# Side-chain changes in a nanobody directed at a YokE-like PH domain

The surface covered by the binder consisted mainly of β-strands and adjoining loops in a YokE-like PH domain-containing protein from Bacillaceae. The binder was a nanobody (VHH) of 118 residues. All structures and binding outcomes described here were computed, and no affinity was measured experimentally.

Target sequence: MEPLAKQRCIQIKQEIGLIEKKTVETSFDLLIDKDSIIAKDERFPIKSILDISYRLKEEKAIGYLYLHTTKGVRTFHIRSEPHLFIDVFKKLRRETTEFE

Starting nanobody sequence: QVQLVEYGGGSVQAGGYLRLSCVASGSISSIVIMGWYRQAPGKERELVASIYDDGRTTYADSVKGRFTISRDNAKNTVYLQMNSLKPEDTAVYYCAALTDTLPPRYYWGQGTQVTVSS

Residues are numbered sequentially along each chain, without an antibody numbering scheme. In the starting model, the nanobody's CDR2 lay over target S53, R55 and H68, CDR1 met R55 and Y66, and CDR3 reached K57, Y66, V73 and T75. Framework residues engaged the target's T70–G72 loop and R93. All mutations were made in the nanobody, and each mutant was compared with the working design, the best sequence obtained up to that point.

## 1. S30D/T58I

As far as predicted binding went, S30D/T58I was highly beneficial, and it became the working design. In CDR2, T58 had rested against target H68 alone, whereas isoleucine also reached L50 and D51. Position 30, in CDR1, made no steady contact as either serine or aspartate. Elsewhere, nanobody V32, I33 and L102 gained contacts with target Y66, H68 and H77, respectively. Broader nonpolar coverage at position 58 was a plausible source of the gain, although the two mutations were not tested separately.

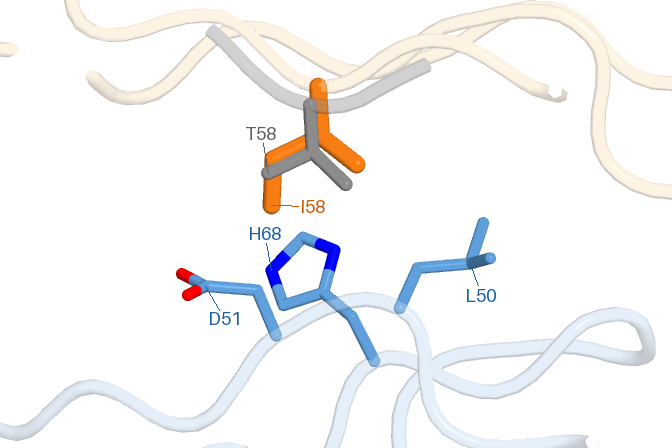
T58I beside target L50, D51 and H68, with the old side chain in gray, the new one in orange and target residues in blue. These views use one predicted model apiece and draw its polar contacts as dashes; only those that persist from model to model count as bonds in the text.

## 2. D100Y

The D100Y mutant's predicted affinity was about the same, so the working design was unchanged. In CDR3, D100 had formed a salt bridge with target K57 and met Y64 through packing and a backbone hydrogen bond. Tyrosine gave up the polar interactions but lay against R55, K57 and Y64, while nanobody T101 gained a backbone hydrogen bond to Y64. The added surface contact may have offset the lost charge pair.

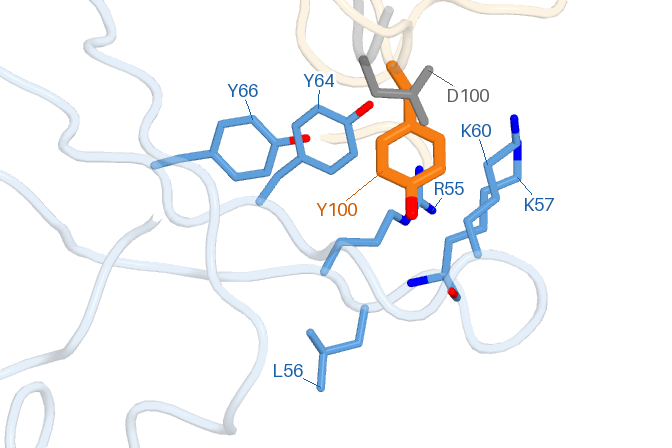
D100Y among target R55, K57, Y64 and Y66.

## 3. Y106P

Y106P yielded a looser predicted binder and was discarded. The CDR3 tyrosine had leaned on target V73 and hydrogen-bonded to its backbone, while proline made no steady contact. The cost could have reflected those lost interactions or the restriction that proline places on the backbone near the end of the loop.

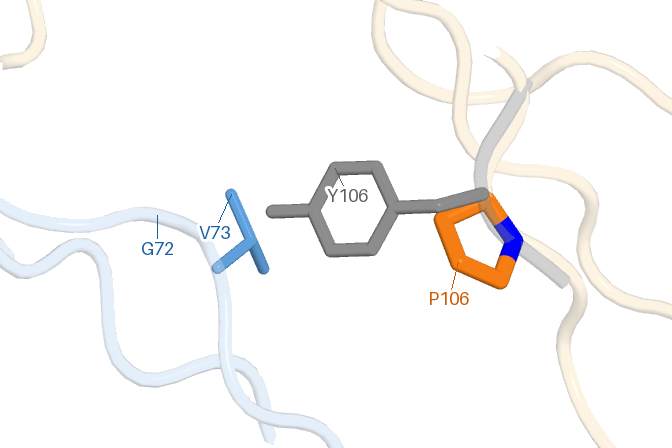
Y106P next to target G72 and V73.

## 4. D100T

D100T was predicted to be detrimental and was not kept. Threonine preserved the backbone hydrogen bond to target Y64 but lost both the packing against that residue and the salt bridge with K57. Nanobody L102 gained contact with Y64, and P104 left target H77. Unlike tyrosine, this short, neutral side chain apparently offered too little surface to make up for the missing charge.

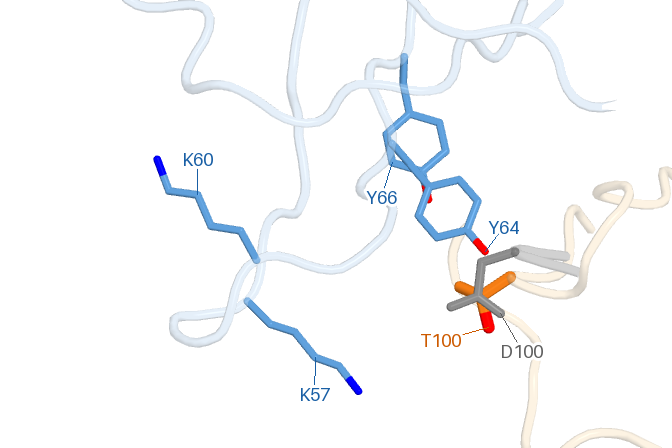
D100T with target K57, K60, Y64 and Y66.

## 5. L98M

Computed affinity decreased with L98M, and leucine was retained. Both side chains at this CDR3 position touched target Y66 and V73, but the mutant lost the contacts of nanobody V32 with Y66 and P104 with H77. Branched leucine may have supported the surrounding loops better than the more flexible methionine did.

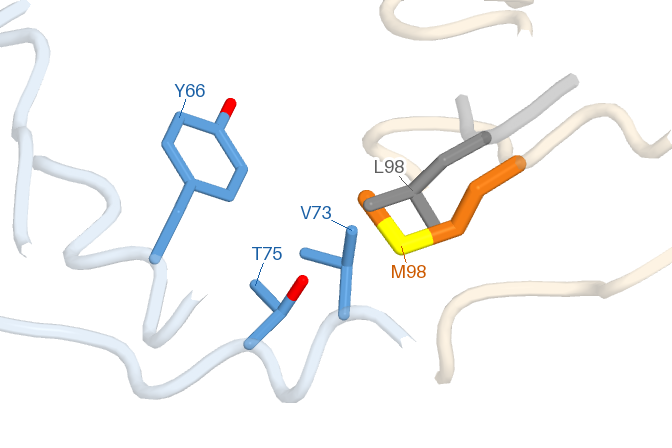
L98M facing target Y66, V73 and T75.

## 6. Y52D/I58T/L102P

Y52D/I58T/L102P produced a much looser predicted binder and was rejected. In CDR2, Y52 had hydrogen-bonded to target S53 and H68 and rested against the latter, whereas aspartate made no steady contact. Threonine at position 58 gained a hydrogen bond to target D51 but no longer reached L50. Proline at position 102, in CDR3, lost the leucine's contact with target H77. Each mutation removed nonpolar contact, so the loss could not be assigned to any one of them.

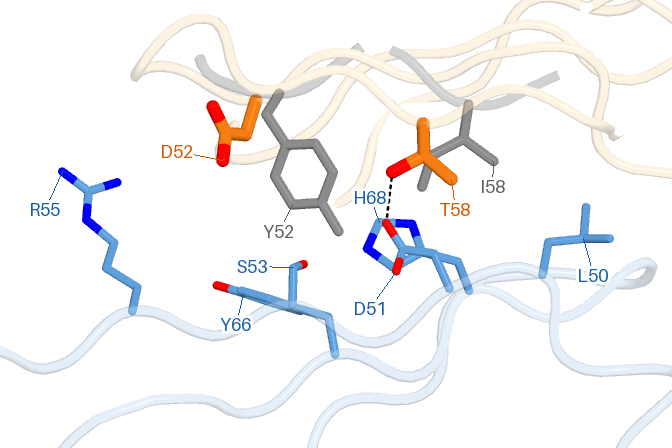
Y52D and I58T opposite target L50, D51, S53 and H68.

## 7. S50M/R56L

S50M/R56L was strongly detrimental to predicted binding and was also set aside. In the working design's CDR2, S50 only grazed target H68, and R56 formed a salt bridge with target D51. The mutant could not be placed on the target with confidence, so its contacts were unknown. Leucine could not have preserved the salt bridge, and methionine might have crowded the interface, but neither explanation was isolated.

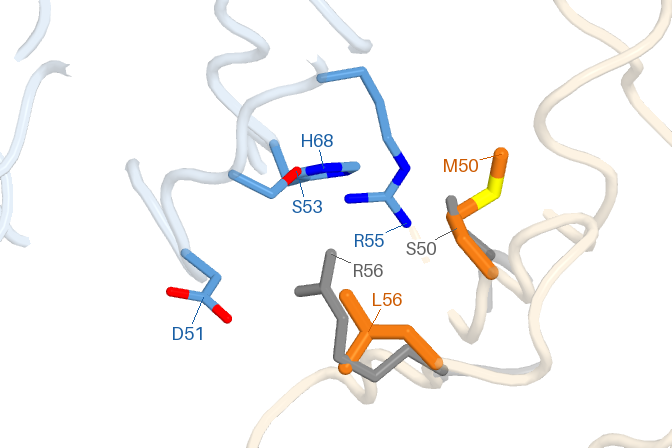
S50M and R56L near target D51, S53, R55 and H68.

## 8. D100E

The D100E mutant's predicted affinity increased, and it became the working design. Aspartate had paired with target K57, while glutamate formed salt bridges with both R55 and K57, hydrogen-bonded to Y66 and lay along R55, Y64 and Y66. The backbone hydrogen bond to target Y64 passed to nanobody T101. One extra methylene seemed to combine the charge of aspartate with the broader contact of tyrosine, suiting a patch that was both basic and aromatic.

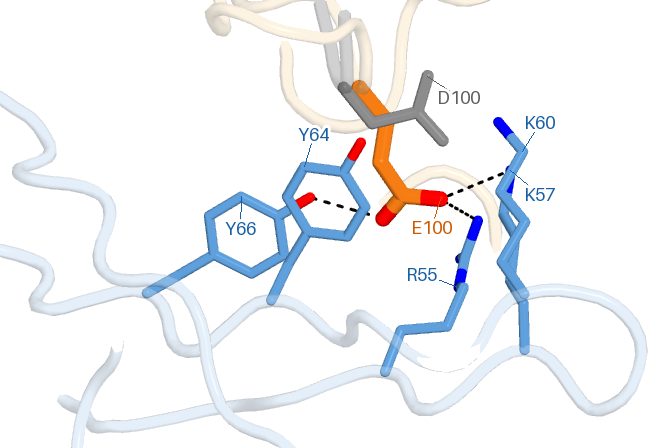
D100E among target R55, K57, Y64 and Y66.

## 9. P104A

P104A gave a looser binder in the prediction and was not carried forward. The CDR3 proline had touched target Y64, T75 and H77, but alanine reached only T75. Nanobody E100 gained a backbone hydrogen bond to Y64, which evidently did not compensate. The proline ring probably supplied useful nonpolar surface and may also have stiffened the loop.

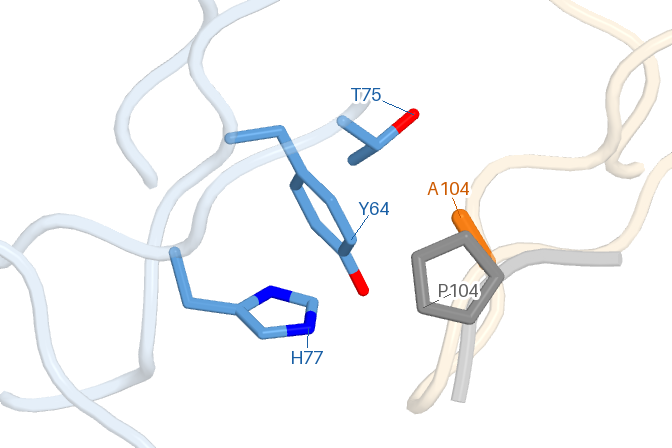
P104A over target Y64, T75 and H77.

## 10. I58V

I58V was beneficial to modelled binding and entered the working design. Valine kept the same target partners as isoleucine: L50, D51 and H68. Elsewhere, nanobody D54 gained a salt bridge with target R55, while Y52 lost a hydrogen bond to D51 and P104 left Y64. The smaller side chain may have let CDR2 settle differently, but the contacts did not clearly explain the gain.

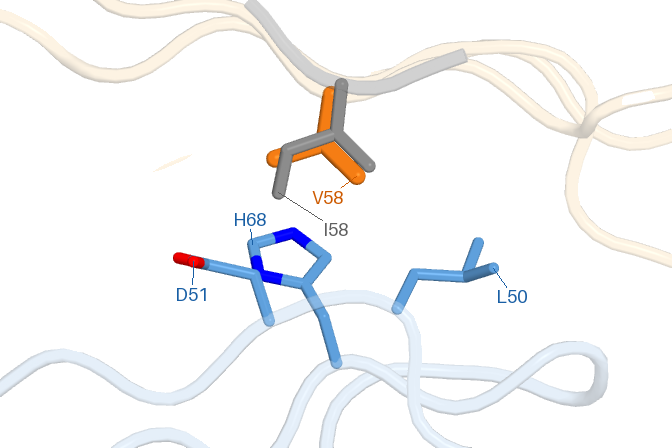
I58V against target L50, D51 and H68.

## 11. D54E/Y106L

Predicted affinity was roughly maintained in D54E/Y106L, and the working design stayed as it was. In CDR2, glutamate preserved the salt bridge that D54 had made with target R55. Leucine at position 106 lost the tyrosine's hydrogen bond and packing with target V73, while nanobody P104 regained Y64. Unless D54E masked a cost, the V73 interactions of Y106 were dispensable, suggesting that Y106P had suffered from proline's effect on the backbone.

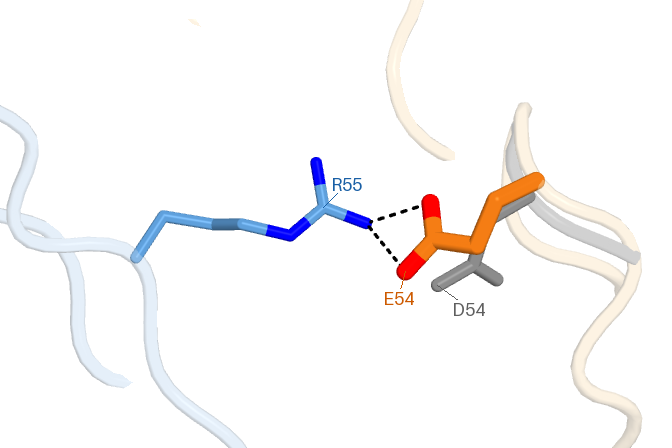
D54E beside target R55.

## 12. Y52L/D54E/Y106L

Y52L/D54E/Y106L yielded a tighter predicted binder, and all three mutations were carried forward. Leucine at position 52 stayed against target H68 without the tyrosine's hydrogen bonds to S53 and H68. Neither E54 nor L106 made a steady contact, but nanobody R56 gained a hydrogen bond to the backbone of target I52, and L102 reached Y64. Since D54E/Y106L alone had been neutral, the gain could be traced to Y52L in this background. A compact hydrophobic side chain may have covered H68 while allowing neighbouring residues a better fit.

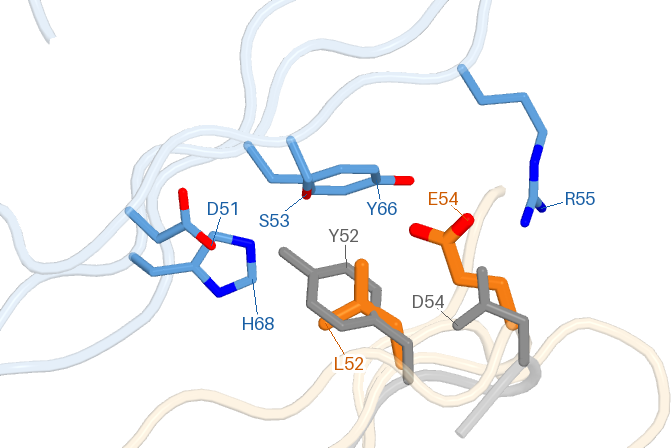
Y52L and D54E near target D51, S53, R55 and H68.

## 13. L52D

L52D was predicted to be severely detrimental and was rejected. Aspartate lost the leucine's contact with target H68 and found no steady partner. Nanobody R56 also lost its hydrogen bond to target I52, I33 left V73, and E100 lost its salt bridge with K57. This single mutation suggested that a short, charged side chain was poorly suited to covering H68, and that Y52D had probably contributed to the loss in mutant 6.

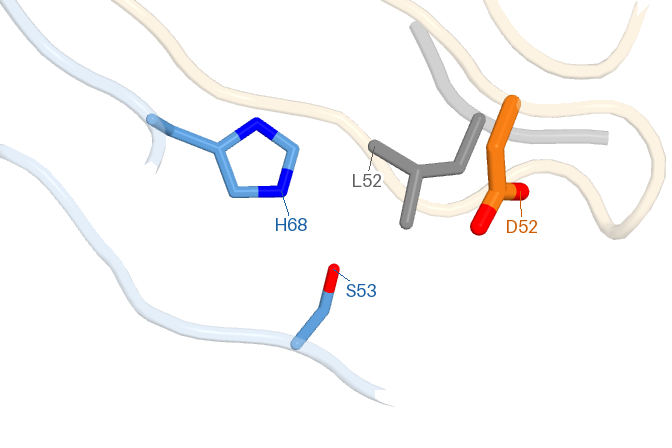
L52D opposite target S53 and H68.

## 14. V58E

Computed affinity fell sharply with V58E, so valine was kept. It had sat against target L50, D51 and H68, whereas no reliable bound arrangement emerged for the mutant. Glutamate would presumably have placed a negative charge beside both the hydrophobic L50 and the acidic D51.

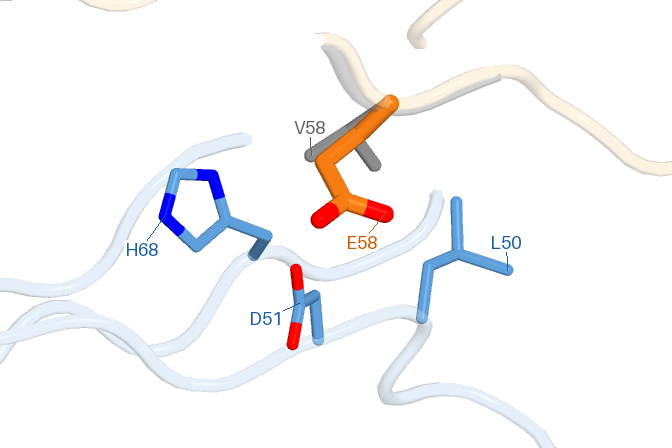
V58E laid onto the earlier design's pose, with target L50, D51 and H68.

## 15. L52P/T101G

L52P/T101G gave a far looser predicted binder and was discarded. Proline lost the contact with target H68. In CDR3, glycine only brushed target Y64 and H77, where T101 had made a backbone hydrogen bond to Y64. Nanobody E100 lost its hydrogen bond to target Y66, and R56 gave up its bond to I52 and approached the like-charged K90. Either mutation could have disturbed its loop, proline by constraining the backbone and glycine by loosening it.

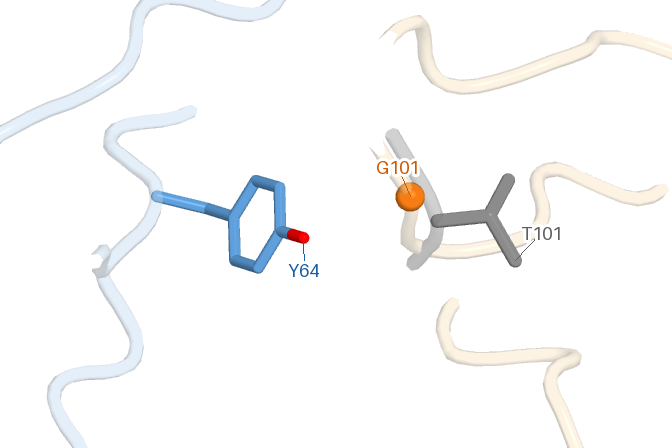
T101G next to target Y64.

## 16. L52Q/L98F/T101L

L52Q/L98F/T101L was highly detrimental in the prediction and was not retained. Glutamine still touched target H68 and added a hydrogen bond to S53. Phenylalanine kept target V73 but lost Y66, and L101 made no steady contact in place of the threonine's backbone bond to Y64. Nanobody E100 also disengaged from Y66, and R56 lost its bond to target I52. Disruption around Y66 was a plausible cause, although the mutations' separate effects were unresolved.

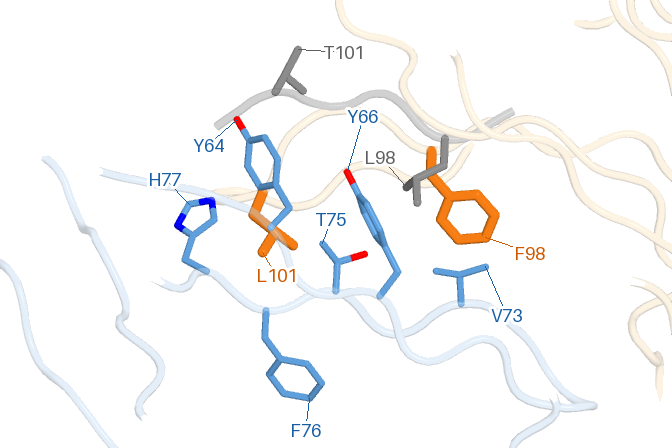
L98F and T101L near target Y64, Y66, V73 and H77.

## The final design and the target's preferences

Mutant 12 was the best design overall. It carried S30D/Y52L/D54E/T58V/D100E/Y106L relative to the start, had a confidently modelled interface, and was predicted to bind far better than the starting nanobody.

Final nanobody sequence: QVQLVEYGGGSVQAGGYLRLSCVASGSISDIVIMGWYRQAPGKERELVASILDEGRTVYADSVKGRFTISRDNAKNTVYLQMNSLKPEDTAVYYCAALTETLPPRLYWGQGTQVTVSS

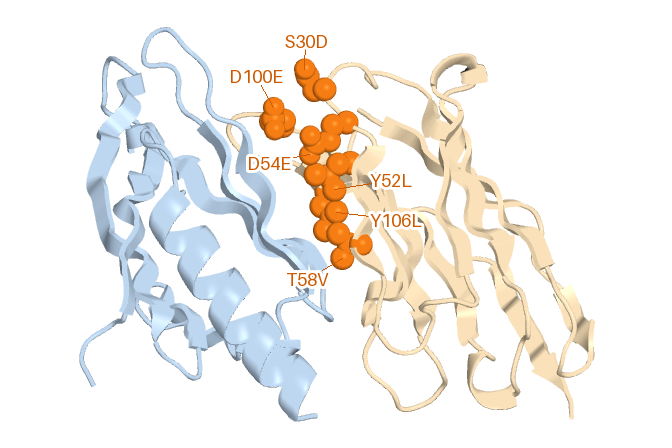
The final complex, with the target in pale blue, the nanobody in pale orange and the side chains that differ from the start as orange spheres.

The predictions favored compact hydrophobic side chains over the target's L50, D51 and H68, namely leucine at nanobody position 52 and valine at 58. At position 100 they favored glutamate, long enough to pair with target R55 and K57 while lying against Y64 and Y66. Leucine at 98 suited target Y66 and V73, and proline at 104 suited T75 and H77. The nanobody's R56 salt bridge with target D51 and T101 backbone bond to Y64 appeared worth preserving, though these positions were changed only in combination with others. Framework contacts with the target's T70–G72 loop were present in the final model but went untested.

The predictions disfavored acidic residues at nanobody positions 52 and 58, methionine at 98, the short, neutral threonine at 100, alanine at 104 and proline at 106. Overall, they favored close nonpolar cover around the target's H68 and a negative charge that could reach its basic R55 and K57.